# Changing a nanobody against pyridoxamine 5'-phosphate oxidase

The target was pyridoxamine 5'-phosphate oxidase from Halobacteria.

Target sequence: MTDSDRSTGPETDRSWDPSGPWTRAEAAAFLTDSRVPIRLSCRTPGGGLWMLSLWYEFRDDALYCATAASADVIEFLDHDPGVAFEVSVNDPPYRGVRGQGQATVDPDPEKTVLRSLIDRYLGGTDSELAQRLLDKDREEVKIRIDPTRVATWDYADRMDDVQNSDSEDPA

Starting nanobody, numbered sequentially along the chain: QLQLVESGGGLVQAGGSMRLSCAASGSVFIYVMGWHRQAPGKQRELVAAIKLSKINYDDSVKGRFTISRDNTKNTVYLQMNSLKVEDTAVYYCARYEKHTGGKLYWGQGTQVTVSS

Predicted complex (target, then binder):
Amino acid sequence: MTDSDRSTGPETDRSWDPSGPWTRAEAAAFLTDSRVPIRLSCRTPGGGLWMLSLWYEFRDDALYCATAASADVIEFLDHDPGVAFEVSVNDPPYRGVRGQGQATVDPDPEKTVLRSLIDRYLGGTDSELAQRLLDKDREEVKIRIDPTRVATWDYADRMDDVQNSDSEDPA
Amino acid sequence: QLQLVESGGGLVQAGGSMRLSCAASGSVFIYVMGWHRQAPGKQRELVAAIKLSKINYDDSVKGRFTISRDNTKNTVYLQMNSLKVEDTAVYYCARYEKHTGGKLYWGQGTQVTVSS
Repeated sequence: MTDSDRSTGPETDRSWDPSGPWTRAEAAAFLTDSRVPIRLSCRTPGGGLWMLSLWYEFRDDALYCATAASADVIEFLDHDPGVAFEVSVNDPPYRGVRGQGQATVDPDPEKTVLRSLIDRYLGGTDSELAQRLLDKDREEVKIRIDPTRVATWDYADRMDDVQNSDSEDPA
Repeated sequence: QLQLVESGGGLVQAGGSMRLSCAASGSVFIYVMGWHRQAPGKQRELVAAIKLSKINYDDSVKGRFTISRDNTKNTVYLQMNSLKVEDTAVYYCARYEKHTGGKLYWGQGTQVTVSS
């Protein structure tokens, strides 16, 4: 019975256990290791769908993002906190995590989440981009996404002959 | 539905101070929040507004009134010092929503009366 004992949901205070080929631990490891931005979808007040890409970090069983307090998406999330999200690799074999969640937007006057994301994606604060994001006149918010449904997918078996392209040419 | 509830109004002597509060049932920090007032027989006029780090005051209250907010309590304040009889008005809290057609949501108002 290989996968029947993987559920640890109640101990983590988060009610997500992924469907698909990965265990919760494997999904968490992927989210921790990936540097591909999260694709986030939300509803607009007019009932439409909106999508954007954000830097994220996964910790405490949640996804944390940051953006300017003036960004339009914040009003959208205030209107309807329900979101969909996806993080996946861009090259074969394709694999990733997708899901649904609830977004909570809070002020981040010390820019704690943004600083962590800058380290994660830029490797430090020395770049002109990092300095612009940290400008004191640019107010920041943090966005916490609590997953409610998570699915994983992994095409490694399906794409094995594609991912070996540099080794398969007969001489 | 968003609700804005003003409190703290009342009768005050000229030269005195008063602090108004606006409790919101939703977020204040991501929106433009403002205090407006309407004196008898006059049009409602903006007194102070706050958006992010930027604050704007009407010239008649600059240096005497201070707008502030507490994002954890979803509350906006108007500290009014050196009050004058001409400050007598009903004071309204407002929230501006850009993505609903620029709609302003208004509170019920709180009366401020400054006696000489």

All structures and changes in binding described here were computed by a predictive model, and none was measured.

## Round 1: Phe29 to Met and Leu52 to His

In the starting design, the first reference, the binder's Phe29 in CDR1 lay against the target's Val105, Asp106, Pro107 and Val141. Leu52 in CDR2 touched the target's Ala69, Ser70 and Glu139. With Phe29 to Met and Leu52 to His applied, predicted binding was greatly reduced.

The model could not place this variant reliably, and the reference stayed. Flexible methionine may have filled the largely nonpolar patch less well than a ring, but either change could have been responsible.

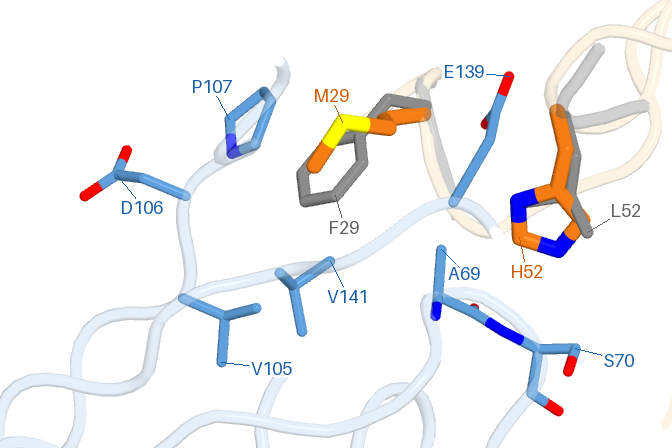
Phe29 to Met and Leu52 to His, laid onto the reference pose near target Ala69, Val105, Pro107 and Glu139, with old side chains gray, new ones orange and target residues blue. Only one of the repeated predictions is pictured each time, with dashes for its possible hydrogen bonds; only those that persist from model to model count as bonds in the text.

## Round 2: Phe29 to Val and Arg95 to Lys

The binder's Phe29, on the target patch around Pro107, became valine, while Arg95 in CDR3, which grazed the target's Asp78, became lysine. Under these changes, predicted affinity fell sharply.

No dependable pose emerged. Lysine kept the positive charge at a marginal contact, so suspicion fell more on valine, which is hydrophobic but has much less reach than phenylalanine.

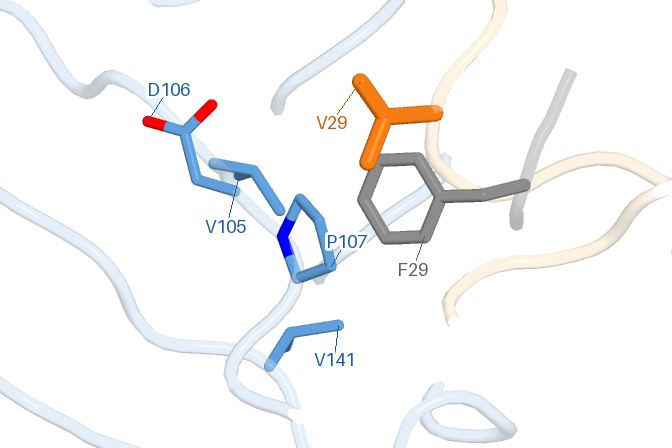
Phe29 to Val beside target Val105, Asp106, Pro107 and Val141.

## Round 3: Leu52 to Ser and His99 to Phe

The binder's Leu52 rested on the target's Ala69, Ser70 and Glu139. His99 in CDR3 lay against the target's Pro45, Asp72, Glu75 and Phe76, with a hydrogen bond to Asp72 and a backbone hydrogen bond to Glu75. The model said that Leu52 to Ser with His99 to Phe strengthened the interface, and this variant became the reference.

Phe99 kept the same neighbors without either hydrogen bond, and Ser52 touched only Ala69. The binder's Ser53 traded its backbone hydrogen bond to target Glu139 for a bond to the backbone of target Asp137. A nonpolar ring may have suited Pro45 and Phe76, or serine may have let CDR2 settle differently.

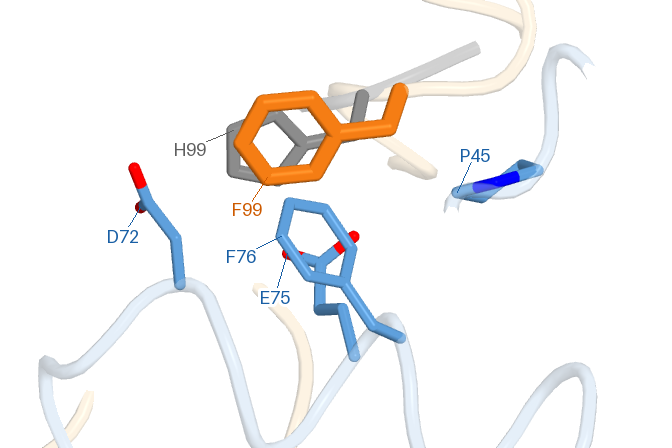
His99 to Phe among target Pro45, Asp72, Glu75 and Phe76.

## Round 4: Phe99 to Tyr and Thr100 to Asn

The binder's Phe99 and Thr100, both in contact with the target's Pro45, became tyrosine and asparagine. Relative to the reference, this did essentially nothing to predicted binding, and neither change was kept.

Tyr99 preserved the ring contacts and recovered both hydrogen bonds that histidine had made. However, Asn100 left Pro45 and only brushed target Glu75, and the binder's Lys98 lost its salt bridge to target Asp72. Gains and losses may have canceled.

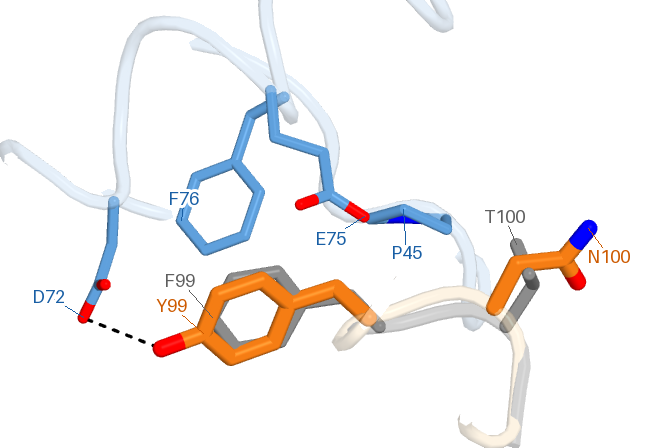
Phe99 to Tyr and Thr100 to Asn with target Pro45, Asp72, Glu75 and Phe76.

## Round 5: Ser52 to Gly and Phe99 to Tyr

The binder's Ser52 sat against target Ala69, and its Phe99 against target Pro45, Asp72, Glu75 and Phe76. With glycine and tyrosine in their respective places, modelled binding was reduced.

Tyr99 held those contacts and hydrogen-bonded to Asp72, whereas Gly52 lost Ala69 and scarcely reached target Glu139. Since tyrosine had been tolerated in round 4, glycine was the likelier cause, perhaps because it removed a side chain and loosened the loop.

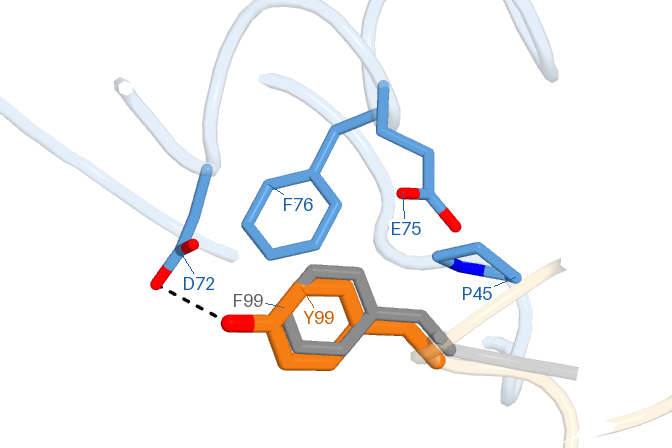
Phe99 to Tyr beside target Pro45, Asp72, Glu75 and Phe76.

## Round 6: Phe29 to Met and Arg95 to Gln

Methionine replaced the binder's Phe29 on the target's Pro107 patch, and glutamine replaced its Arg95 at the edge of target Asp78. Under this pair, computed affinity dropped steeply.

The pose was too uncertain to read. Losing the ring was again a plausible cause, although removing a positive charge near an acidic surface could also have contributed.

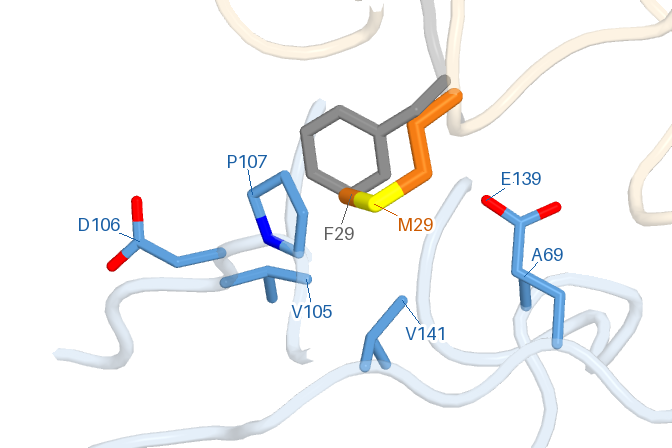
Phe29 to Met near target Val105, Asp106, Pro107 and Val141.

## Round 7: Val32 to Pro and Glu97 to His

The binder's Val32 in CDR1 had no consistent contact with the target, and Glu97 in CDR3 only skimmed the target's Glu75. According to the model, Val32 to Pro with Glu97 to His greatly strengthened the interface. Both joined Ser52 and Phe99 in the new reference.

Pro32 and His97 each made only glancing contact with Glu75, so contacts did not explain the gain. Proline restricts the backbone and may have steadied CDR1, while replacing Glu97 may have eased repulsion between negative charges. Neither change was tested alone.

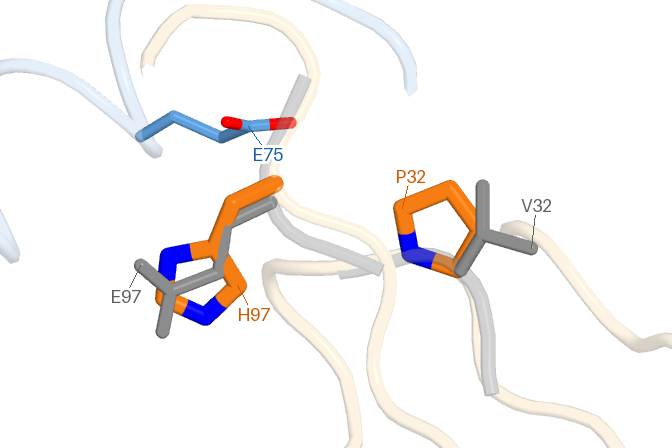
Val32 to Pro and Glu97 to His near target Glu75.

## Round 8: Ile30 to Asn and Ser53 to His

In this reference, the binder's Ile30 nestled against target Ile74, Glu75, Asp78 and Val105. Its Ser53 bonded to the backbone of target Asp137 and again had a backbone hydrogen bond to Glu139. What Ile30 to Asn with Ser53 to His did to predicted binding was reduce it severely.

The model found no convincing placement. Polar asparagine may have been a poor partner for Ile74 and Val105, and histidine may have been too bulky for serine's position.

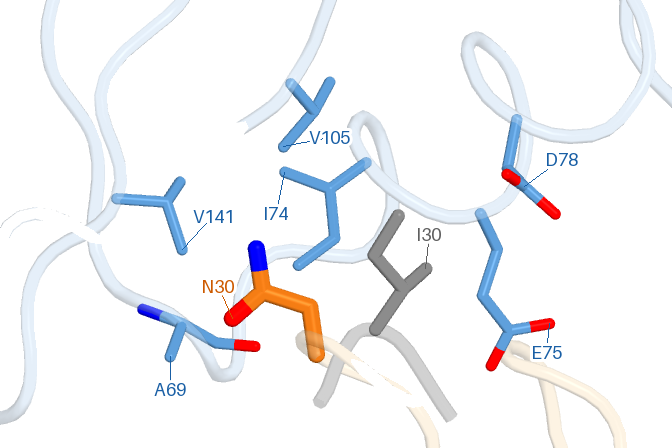
Ile30 to Asn, laid onto the reference pose near target Ile74, Glu75, Asp78 and Val105.

## Round 9: Phe29 to Val and Phe99 to Lys

The binder's Phe29 lay by target Val105 and Pro107, and its Phe99 by target Pro45 and Phe76. With Phe29 to Val and Phe99 to Lys applied, binding was expected to be much weaker.

There was no trustworthy pose to inspect. Lysine might seem to suit the nearby acidic residues, but any attraction apparently could not make up for losing two aromatic rings.

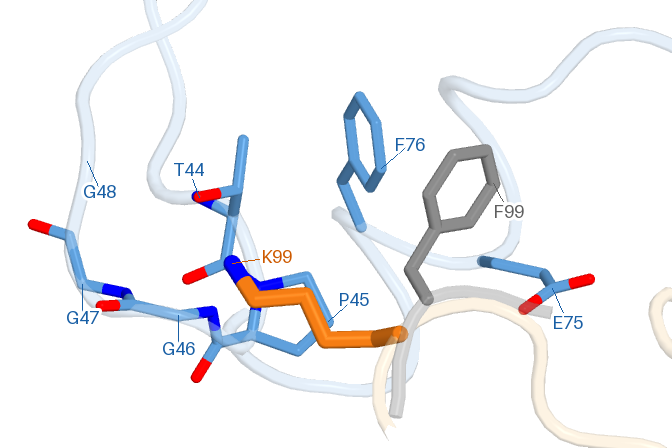
Phe99 to Lys, laid onto the reference pose near target Pro45, Glu75 and Phe76.

## Round 10: Tyr31 to Lys and Phe99 to Tyr

The binder's Tyr31 in CDR1 leaned on the target's helical Glu75 and Asp78 and hydrogen-bonded to Asp78, while its Phe99 met Asp72, Glu75, Phe76 and Pro45. Under Tyr31 to Lys and Phe99 to Tyr, predicted affinity went far down.

The variant's position could not be resolved. Tyr99 had been compatible with a defined pose before, which pointed toward the loss of Tyr31 as the larger problem.

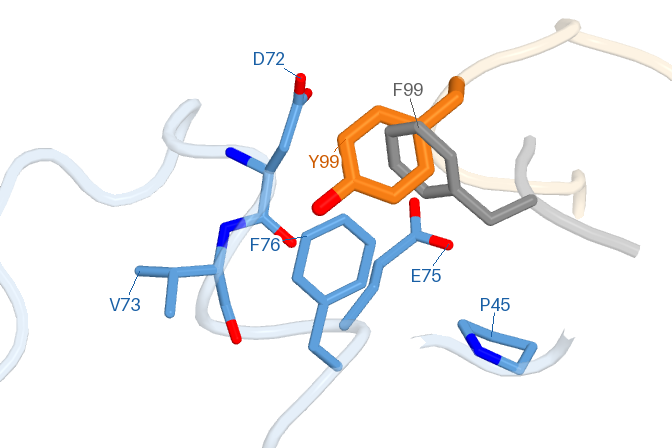
Phe99 to Tyr, laid onto the reference pose near target Pro45, Asp72, Glu75 and Phe76.

## Round 11: Tyr31 to His and Pro32 to Arg

Histidine replaced the binder's Tyr31, which touched target Glu75 and Asp78, and arginine replaced Pro32, which just reached Glu75. The model said that the pair weakened the interface.

His31 hydrogen-bonded to both acidic residues but lay closely against only Glu75, and Arg32 found no lasting partner. The added hydrogen bond apparently did not offset the smaller ring, the loss of proline's rigidity, or both.

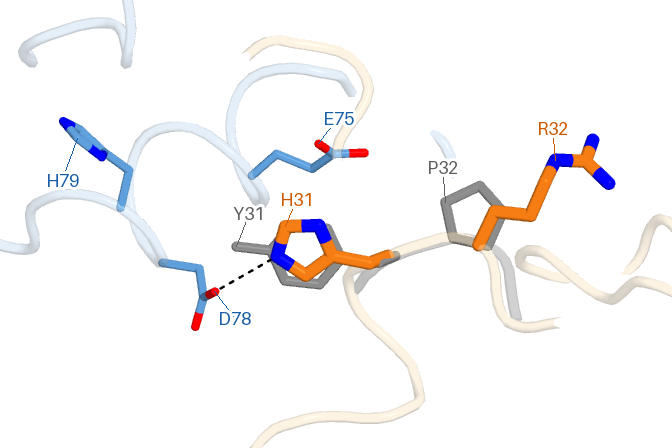
Tyr31 to His and Pro32 to Arg with target Glu75, Asp78 and His79.

## Round 12: Tyr31 to Asn and Lys51 to Met

The binder's Tyr31, on target Glu75 and Asp78, became asparagine, and Lys51 in CDR2, in faint contact with target Ser70, became methionine. The effect on modelled binding, relative to the reference, was a large reduction.

No reliable complex was predicted. Asparagine can form hydrogen bonds but probably could not replace tyrosine's broad surface. Losing the lysine's charge may have mattered too.

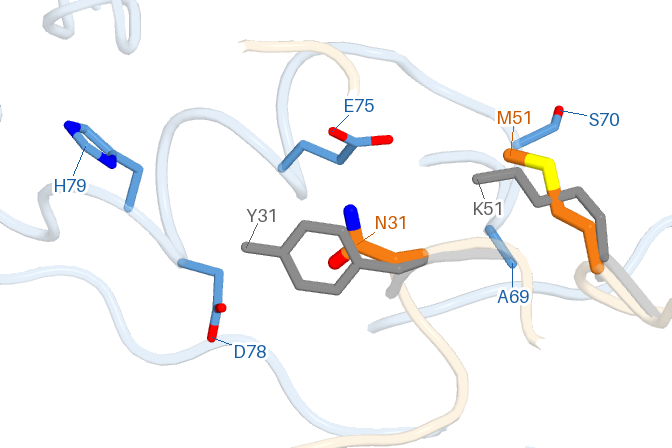
Tyr31 to Asn and Lys51 to Met, laid onto the reference pose near target Ser70, Glu75 and Asp78.

## Round 13: Phe29 to Val and Pro32 to His

The binder's Phe29 covered the target's Pro107 patch, and its Pro32 sat at the fringe of target Glu75. With Phe29 to Val and Pro32 to His applied, predicted binding was heavily reduced.

As with the earlier replacements of Phe29, the model could not settle on a pose. That recurrence across different accompanying changes suggested that the ring was an anchor, though removing proline may have added to the loss.

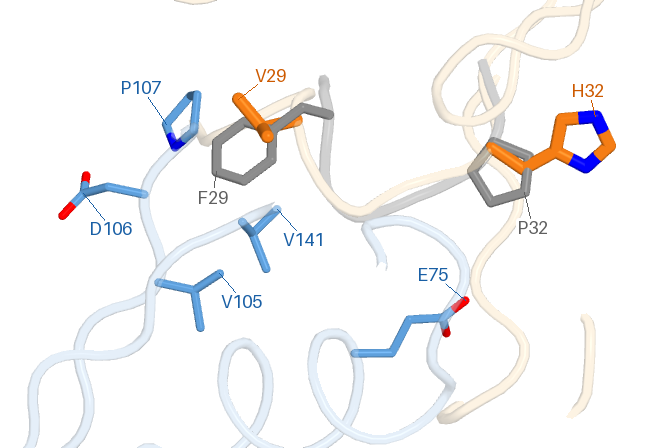
Phe29 to Val and Pro32 to His, laid onto the reference pose near target Glu75, Val105, Pro107 and Val141.

## Round 14: Tyr31 to His and Ser52 to Leu

The binder's Tyr31, against target Glu75 and Asp78, became histidine, and its Ser52, against target Ala69, returned to leucine. Under these changes, computed affinity went down by a large margin.

His31 kept the hydrogen bond to Asp78 but no longer lay against it, and Leu52 reached target Ala69 and Ser70. The binder's Arg95 gained a salt bridge to Asp78, and its Ser53 exchanged the bond to target Asp137 for one to Glu139. Meanwhile, Phe29 lost target Val105, and framework Arg69 lost its salt bridge to Glu139. Such scattered differences suggested that the nanobody had shifted into a poorer fit.

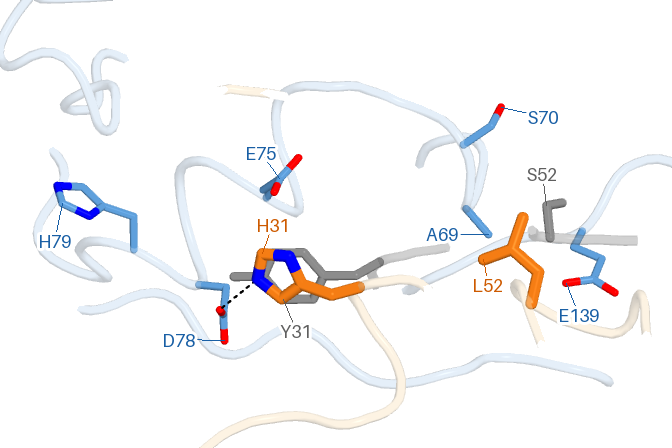
Tyr31 to His and Ser52 to Leu with target Ala69, Ser70, Glu75, Asp78 and Glu139.

## Round 15: Ser52 to Gly and Phe99 to Tyr

The changes of round 5 were applied to the reference carrying Pro32 and His97, where Ser52 still touched target Ala69 and Phe99 still lay by target Pro45 and Phe76. The model said that they greatly weakened the interface.

Tyr99 kept the ring contacts and added a hydrogen bond to target Asp72 and a backbone one to Glu75. Gly52 only brushed target Ala69 and Glu139. A looser CDR2 was again the likelier explanation, although the contacts hardly accounted for so large a loss.

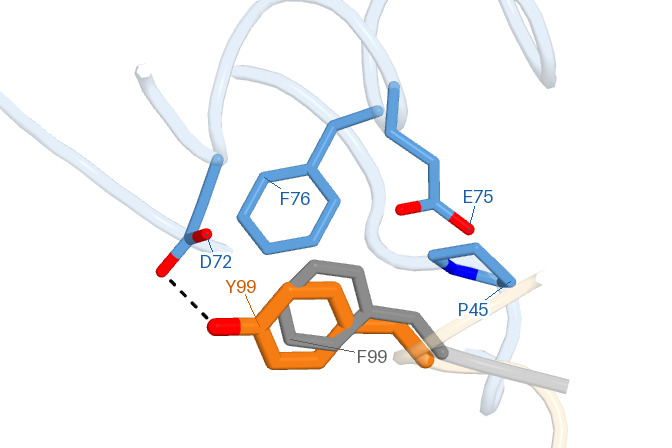
Phe99 to Tyr among target Pro45, Asp72, Glu75 and Phe76.

## What the target wants from a binder

The best design came from round 7 and carried Val32 to Pro, Leu52 to Ser, Glu97 to His and His99 to Phe. It was predicted to bind far better than the start, with moderate confidence in its modelled interface.

Final sequence: QLQLVESGGGLVQAGGSMRLSCAASGSVFIYPMGWHRQAPGKQRELVAAIKSSKINYDDSVKGRFTISRDNTKNTVYLQMNSLKVEDTAVYYCARYHKFTGGKLYWGQGTQVTVSS

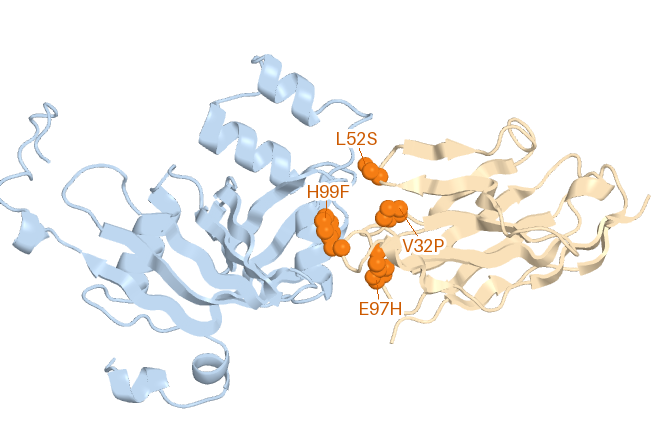
The whole final complex, with the target pale blue, the binder pale orange and the side chains that differ from the start as orange spheres.

The predictions favor three aromatic residues on the binder: Phe29 on the target's patch of Val105, Asp106, Pro107 and Val141, Tyr31 on its helical Glu75 and Asp78, and Phe99 beside its Pro45 and Phe76. Around these, they favor a hydrophobic Ile30, small serines at 52 and 53, and Pro32 paired with a nonacidic His97. The final model also retained salt bridges from binder Arg69 to target Glu139 and from binder Lys98 to target Asp72, along with framework Asn71 against target Pro107, though none of these binder residues was varied.

The predictions argue against replacing Phe29 or Tyr31, putting glycine or leucine at 52, or giving up Pro32. Although the site is acidic, variants that traded a ring for lysine fared poorly, and those with extra hydrogen bonds from Tyr99 showed no predicted gain. Because every change came in a pair, each of these preferences for a single position remains an inference.